# Interface substitutions in a nanobody designed against a DUF3240 domain

Target, a DUF3240 domain-containing protein from Gammaproteobacteria: MTEETLNPADSEMLLTLVVGPALSDAVIDWLLVQDDLRGFSSHHGAGHGQDPNSLSATEQVAGRQARVFFNLMLPAARFPDVLARLRAAFSGADLHYWAVPVIHSGHLEPMGKDRGG

Starting nanobody (VHH): QVQLVESGGGVVQTGDSLMLSCTVSGHIFGAYLMGWFRQTPRKQREFVAAIRVSNDNTIYGNSVKGRFTVSRDNAKNMVYLRMNSLKPEDTAVYFCAVIRLLRISPGGFEVDNYWGQGTQVTVSS

Structure prediction before any mutation:
Amino acid sequence: MTEETLNPADSEMLLTLVVGPALSDAVIDWLLVQDDLRGFSSHHGAGHGQDPNSLSATEQVAGRQARVFFNLMLPAARFPDVLARLRAAFSGADLHYWAVPVIHSGHLEPMGKDRGG
Amino acid sequence: QVQLVESGGGVVQTGDSLMLSCTVSGHIFGAYLMGWFRQTPRKQREFVAAIRVSNDNTIYGNSVKGRFTVSRDNAKNMVYLRMNSLKPEDTAVYFCAVIRLLRISPGGFEVDNYWGQGTQVTVSS
């Protein structure tokens, strides 16, 4: 058999964490001290439809819940440990997460012959 | 020239307390967290405790929460680690660190750190 098969142990995952703004600084601090994570990005957005009972007229006027999204790439083999640490650190907090496999990732390096060290 | 110098390590008995100090000299652009990591011979470096420069909020590793306290003296550029109820598994080289936050673009940033040379803490049974 010669077909290409994803090896979960060698593959990467994209983990996304979603919190309200009040928790965002705590998430940043936590991510920064996880020595086995190389980095993360964040962006602001709006959440909709998180609570099926949430559609009052007041909530319709407000329109959305502010959310902060954190995205981090990690090896699939590291995911169970990272998740366990995340759960221990944010037990009881309103934090949503999901992870997806990364098919392929790379860096298109802006190369010149005169690149200094 | 940035230098991080740890002091206060040594050999103690199980149950003892010990206080580590770190003097941070020089200008560190983008310093965000100051704190402590530790390294044992057979394990990856482990986060111990840190304090946020802007507001002194603290973060602790699960293995030390409730026993260790991180603090700083802003005027002296020092960070401290008070270690209580020490156990043999706390034996490690303890490194002072400054975690820098470098802003690269809107919504993204790069993280880089300064490290001290470390101080040995040994806890006898």
């Amino acid at each position: 058999m010669t077909e290409e098969t994803l090896n979960p142990a060698d593959s990467e995952m994209l983990l996304t964490l979603v919190v309200g703004p009040a928790l965002s600084d705590a998430v940043i601090d936590w991510l920064l001290v996880q020595d086995d994570l190389r980095g993360f990005s964040s962006h602001h957005g709006a959440g909709h439809g998180q609570d099926p009972n949430s559609l009052s007229a007041t909530e319709q006027v407000a329109g959305r819940q502010a959310r902060v999204f954190f995205n981090l790439m990690l090896p699939a083999a590291r995911f169970p440990d990272v998740l366990a640490r995340l759960r221990a650190a944010f037990s009881g907090a309103d934090l949503h997460y999901w992870a997806v496999p990364v098919i392929h990732s790379g860096h298109l390096e802006p190369m010149g012959k005169d690149r200094g060290g | 020239q940035v230098q991080l110098v740890e002091s206060g390590g040594g050999v103690v008995q199980t149950g003892d307390s010990l206080m580590l100090s770190c003097t941070v000299s020089g200008h560190i652009f983008g310093a965000y967290l100051m704190g402590w990591f530790r390294q044992t011979p057979r394990k990856q470096r482990e986060f111990v405790a840190a304090i946020r420069v802007s507001n002194d909020n603290t973060i602790y590793g699960n293995s030390v929460k409730g026993r260790f306290t991180v603090s700083r003296d802003n005027a002296k550029n020092m960070v401290y680690l008070r270690m209580n109820s020490l156990k043999p598994e706390d034996t490690a080289v303890y490194f002072c660190a400054v975690i820098r936050l470098l802003r690269i673009s809107p919504g993204g940033f790069e993280v880089d750190n300064y490290w001290g040379q470390g101080t040995q803490v040994t806890v006898s049974s």

The site comprised a target helix bearing acidic D25 and D29 beside hydrophobic I28, L32 and V33, a loop containing Q34, D35 and L37, and a strand from F40 to S42. The nanobody met the helix with all three CDRs and the strand with CDR3, while framework residues F37, R45 and F47 lay against target V33 or D35. Numbering is sequential along each chain and follows no antibody scheme.

All structures and binding changes described here were computed, not measured. Each round was compared with the parent, the best design up to that point. Substitutions always refer to the nanobody.

## Round 1: I59→K

I59, in CDR2, rested against target D29. With lysine there, predicted affinity decreased, and the starting design remained the parent. The variant could not be placed reliably on the target, so its contacts were unknown. A positive charge near an aspartate was evidently not enough, perhaps because isoleucine's nonpolar bulk mattered more.

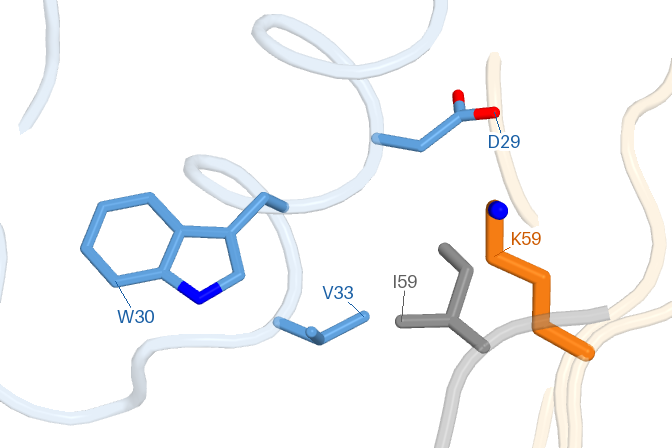
Close-up of I59→K with target D29, W30 and V33, showing the old side chain in gray, the new one in orange and target residues in blue. Each close-up shows one of several predicted models, with close polar atoms joined by dashes; the discussion ignores those that don't recur across predictions.

## Round 2: L33→Y

L33, in CDR1, made a hydrophobic contact with target L32. Tyrosine was predicted to weaken binding and was not kept. No dependable complex emerged, but a large, rigid ring may have fitted poorly in the space leucine had occupied.

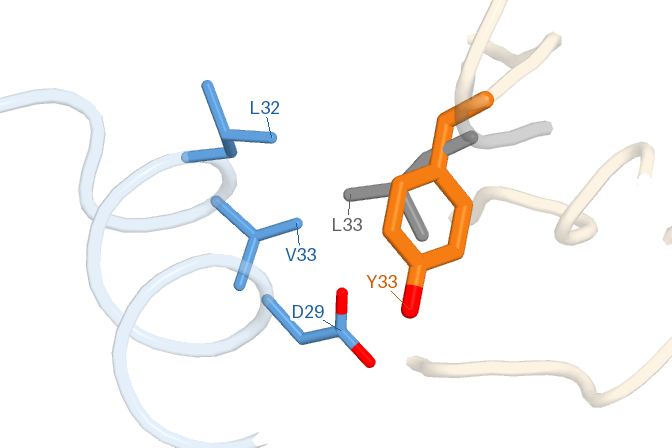
Close-up of L33→Y with target D29, L32 and V33.

## Round 3: L33→V

The same leucine, lying against target L32, was shortened to valine. Computed binding went down, and the parent was unchanged. The binding geometry was again uncertain. Since both a larger and a smaller residue had fared worse, the position probably depended on shape as well as hydrophobicity.

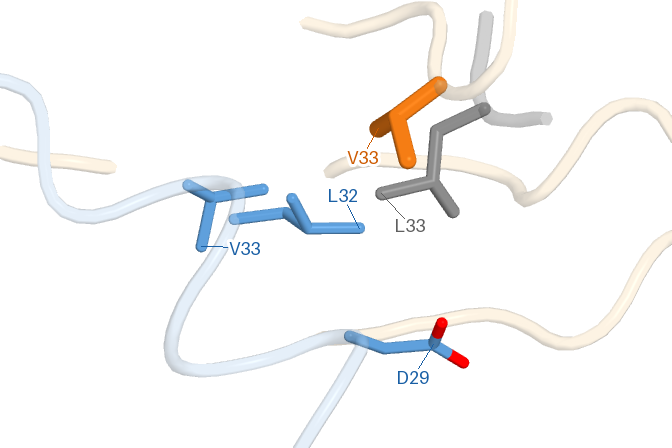
Close-up of L33→V with target D29, L32 and V33.

## Round 4: Y32→M + L33→V + R52→H + I59→Y

In CDR1, Y32 lay on target I28 and L32 and hydrogen-bonded to D29, while L33 touched target L32. In CDR2, R52 formed salt bridges with target D25 and D29, and I59 touched D29. The variant was predicted to bind worse and was discarded.

Its position on the target was unresolved. Methionine lacks tyrosine's hydroxyl, and histidine is shorter than arginine and mostly uncharged, so pairing with the aspartates may have suffered. However, L33→V had been unfavorable alone and might have sufficed.

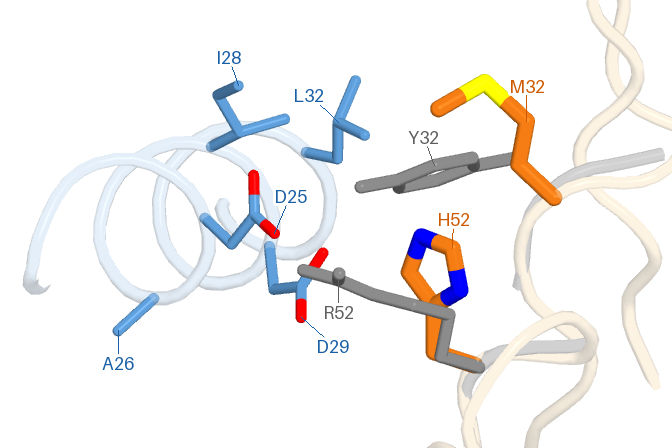
Close-up of Y32→M and R52→H, laid onto the parent's pose, with target D25, A26, I28, D29 and L32.

## Round 5: R52→I + I99→L

R52 paired with target D25 and D29, and I99, in CDR3, lay against target L32 and V33. Predicted affinity decreased, so neither substitution was retained. No trustworthy arrangement was obtained. Isoleucine cannot form salt bridges, making the loss of arginine the likelier cause, although the two substitutions were not separated.

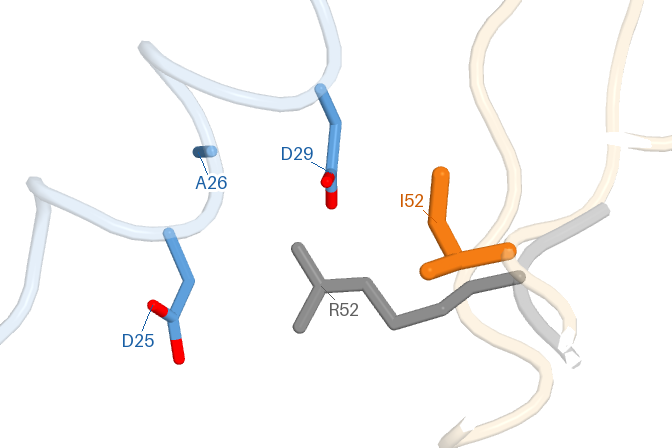
Close-up of R52→I with target D25, A26 and D29.

## Round 6: L33→I + G107→A

L33 contacted target L32, and the backbone of G107, in CDR3, hydrogen-bonded to that of target S42. Together the substitutions were predicted to weaken binding, and the starting design stayed in place. The complex was too uncertain to interpret. Isoleucine branches closer to the backbone than leucine, and alanine restricts a loop more than glycine, so either could have disturbed the fit.

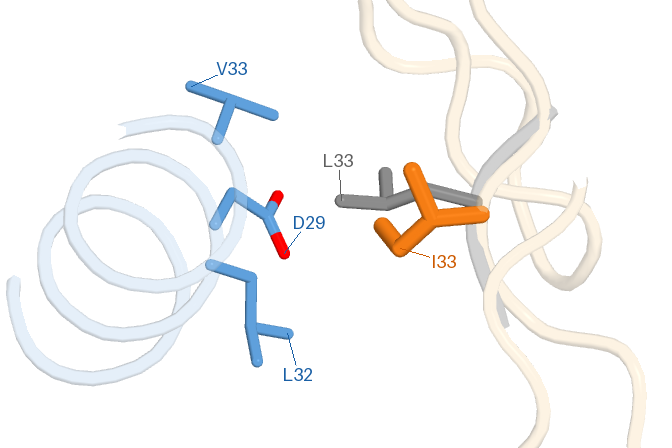
Close-up of L33→I, laid onto the parent's pose, with target D29, L32 and V33.

## Round 7: Y32→R

Y32 covered target I28 and L32 and made a hydrogen bond to D29. With arginine in its place, predicted affinity increased sharply, and this variant became the parent.

R32 still lay against target I28 and L32, but now formed salt bridges with D25 and D29 and a hydrogen bond to the D25 backbone. Nanobody L101 also gained contact with target F40. Arginine probably suited this mixed surface because its aliphatic stem could cover the hydrophobic residues while its charged tip reached aspartates a helical turn apart.

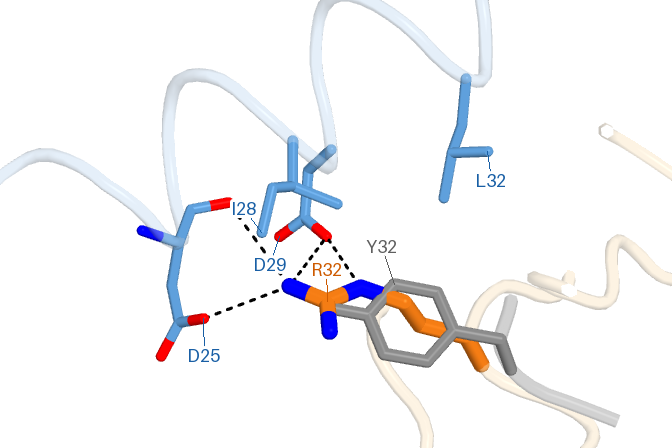
Close-up of Y32→R with target D25, I28, D29 and L32.

## Round 8: I59→L + V111→R

I59 touched target D29, and V111, in CDR3, touched target L32. Computed binding went up, and both substitutions were carried forward.

L59 kept the contact with target D29. R111 lay along target L32 and D35, formed a salt bridge with D35, and hydrogen-bonded to the backbone of Q34, D35 and L37. Backbone carbonyls exposed at the end of a helix are good partners for arginine. These new bonds suggested that R111 contributed most, but it was not tested alone.

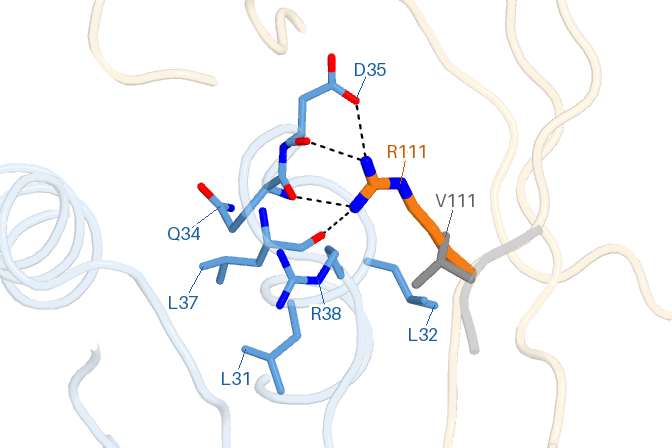
Close-up of V111→R with target L31, L32, Q34, D35, L37 and R38.

## Round 9: G108→V + F109→Y

In CDR3, G108 only grazed target F40 and S41, while F109 lay against F40 and shared a backbone hydrogen bond with it. Predicted affinity was essentially unchanged, and the parent was retained. V108 remained peripheral and Y109 reproduced the phenylalanine's contacts, so the added atoms apparently found nothing new to engage.

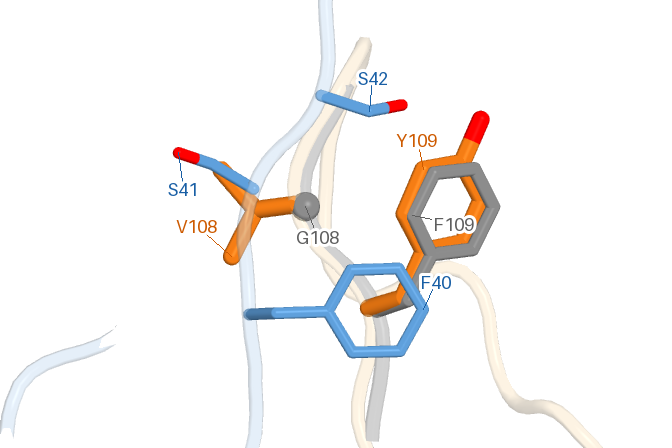
Close-up of F109→Y and G108→V with target F40, S41 and S42.

## Round 10: R32→G + L59→I + G107→R + R111→K

R32 engaged target D25, I28 and D29, L59 touched D29, G107 bonded to the S42 backbone, and R111 held L32 and the loop around D35. The variant was predicted to bind far worse and was dropped.

G32 made no lasting contact, and I59 shifted to target W30 and V33. R107 lost the strand hydrogen bond and only brushed other parts of the target. K111 still touched target L32 and bonded to the L32, Q34 and L37 backbone, but lacked the D35 salt bridge. Nanobody R52 also lost target D25, and L101 lost I28. Simultaneous damage at the helix, loop and strand probably explained the size of the drop.

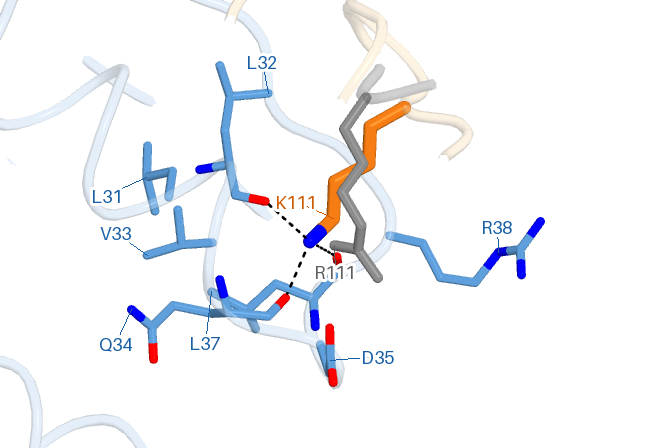
Close-up of R111→K with target L31, L32, V33, Q34, D35, L37 and R38.

## Round 11: L59→I + E110→G

L59 lay against target D29, and E110, in CDR3, had marginal contact with target R38 and G39. Computed binding stayed about level, and neither substitution was adopted. I59 moved onto target W30, G110 skimmed L32 and G39, and nanobody framework residue N62 gained contact with target A88. Position 59 thus seemed to accept either isomer, and the glutamate appeared dispensable.

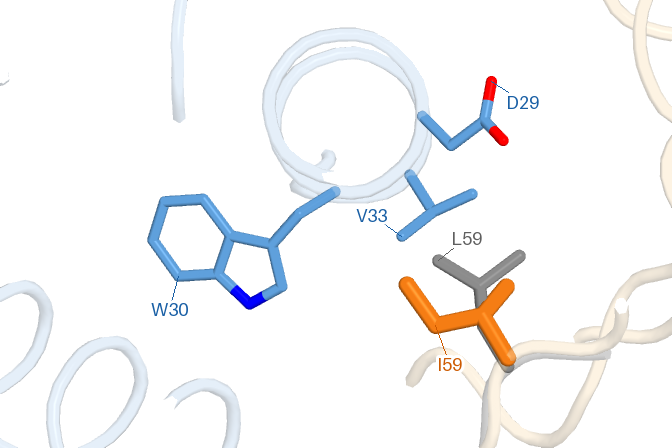
Close-up of L59→I with target D29, W30 and V33.

## Round 12: F109→Y

F109, which met target F40 through both packing and a backbone hydrogen bond, was replaced on its own. The variant was predicted to bind about as well as the parent, which was kept. Y109 preserved both interactions, suggesting that the extra hydroxyl was tolerated but unused.

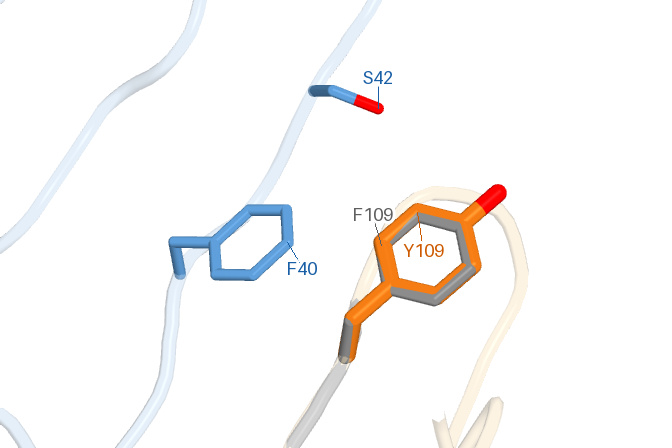
Close-up of F109→Y with target F40 and S42.

## Round 13: L59→K + I99→F + R100→W + G107→H

L59 contacted target D29. In CDR3, I99 lay on target L32, R100 grazed it, and G107 bonded to the S42 backbone. Predicted affinity decreased, and the variant was set aside.

K59 found no stable partner, while F99 and W100 added no contacts despite their size. H107 kept the backbone pairing and made a further hydrogen bond to the target S42 backbone. Elsewhere, R32 lost its bond to the target D25 backbone, and R111 its salt bridge with D35. These losses may have outweighed the gain, and lysine at 59 had already been unfavorable in round 1.

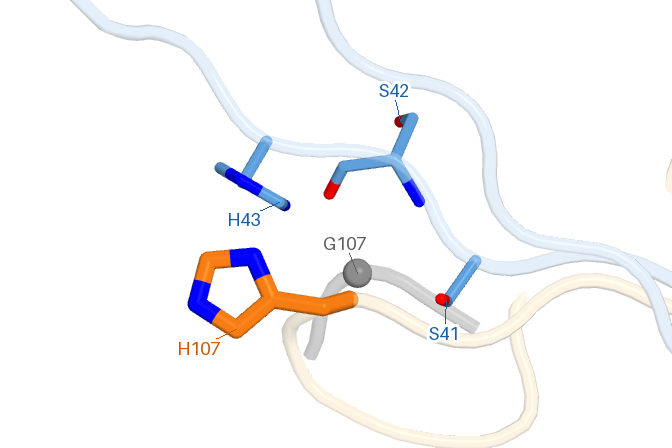
Close-up of G107→H with target S41, S42 and H43.

## Round 14: R32→K + R100→N + L101→I + E110→Y

R32 engaged target D25, I28 and D29, and L101 spanned target I28, L32 and F40. R100 and E110 touched the target only lightly. Computed binding went down steeply, leaving the parent as it was.

K32 touched only target L32, without salt bridges, and I101 kept just a glancing contact with that residue. N100 and Y110 made no persistent contacts, and G107 lost its bond to target S42. Lysine may have been unable to span the aspartates as arginine's broad guanidinium group did, but the lost packing at 101 could have mattered as much.

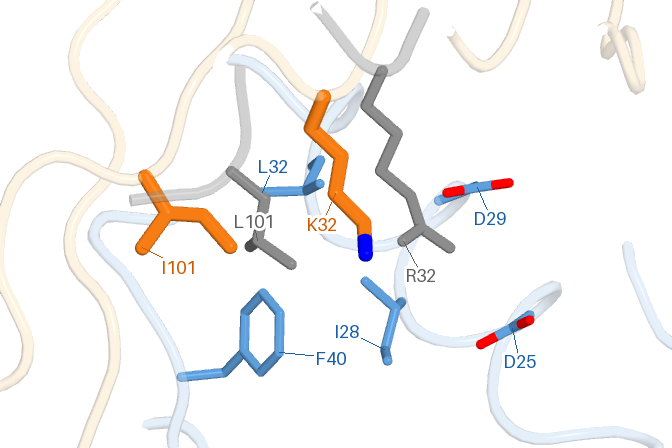
Close-up of R32→K and L101→I with target D25, I28, D29, L32 and F40.

## Round 15: F29→S + G108→R + F109→Y + N113→K

F29, in CDR1, and N113, in CDR3, had no consistent target contacts. G108 grazed target F40 and S41, and F109 packed and hydrogen-bonded with F40. The combination was predicted to strengthen binding and became the parent.

K113 formed a salt bridge with target D35, while nanobody R45 and R111 lost theirs. S29 stayed off the target, R108 remained peripheral, and Y109 kept the F40 contacts. Because D35 had merely exchanged partners, the contacts did not clearly explain the gain. F109→Y had been neutral alone, and none of the others was isolated.

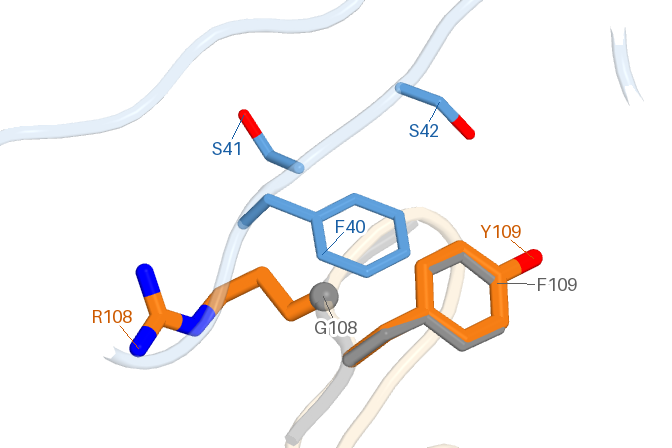
Close-up of F109→Y and G108→R with target F40, S41 and S42.

## Final design and preferences of the site

The best design came from round 15: QVQLVESGGGVVQTGDSLMLSCTVSGHISGARLMGWFRQTPRKQREFVAAIRVSNDNTLYGNSVKGRFTVSRDNAKNMVYLRMNSLKPEDTAVYFCAVIRLLRISPGRYERDKYWGQGTQVTVSS

It carried F29→S + Y32→R + I59→L + G108→R + F109→Y + V111→R + N113→K. Its interface was confidently modelled, and it was predicted to bind far better than the starting design.

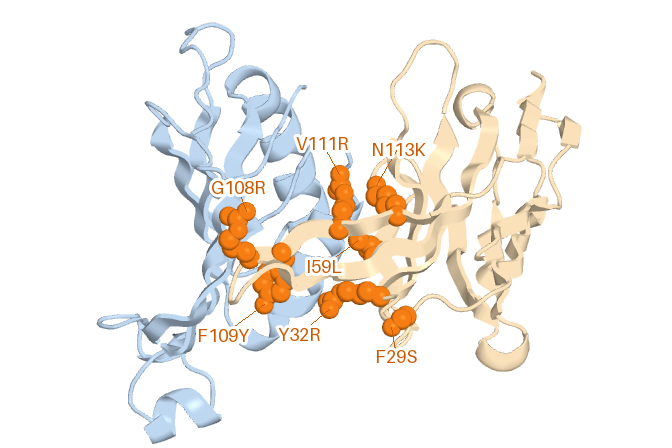
The whole final complex, with the target in pale blue, the nanobody in pale orange and side chains that differ from the start as orange spheres.

At the target helix, the predictions favored arginines at nanobody positions 32 and 52, both paired with D25 and D29. Y32→R was the only gain traceable to a single substitution. Around them, nanobody L33, L59, I99 and L101, with framework F37 and F47, supplied hydrophobic cover for target I28, L32, V33 and F40.

At the target loop, the favored design offered R111 to the backbone and a positive charge, finally K113, to D35. At the strand, it used backbone hydrogen bonds from nanobody positions 107 and 109, with either phenylalanine or tyrosine at 109 against target F40. Positions 108 and 110 appeared permissive.

The predictions argued against tyrosine or valine at nanobody position 33 and lysine at 59. They also disfavored every variant that replaced R32, R52, G107, R111, I99 or L101, although these were changed only in combination. Overall, they favored well-fitted aliphatic side chains on the hydrophobic patch, bordered by basic residues able to reach the target's aspartates.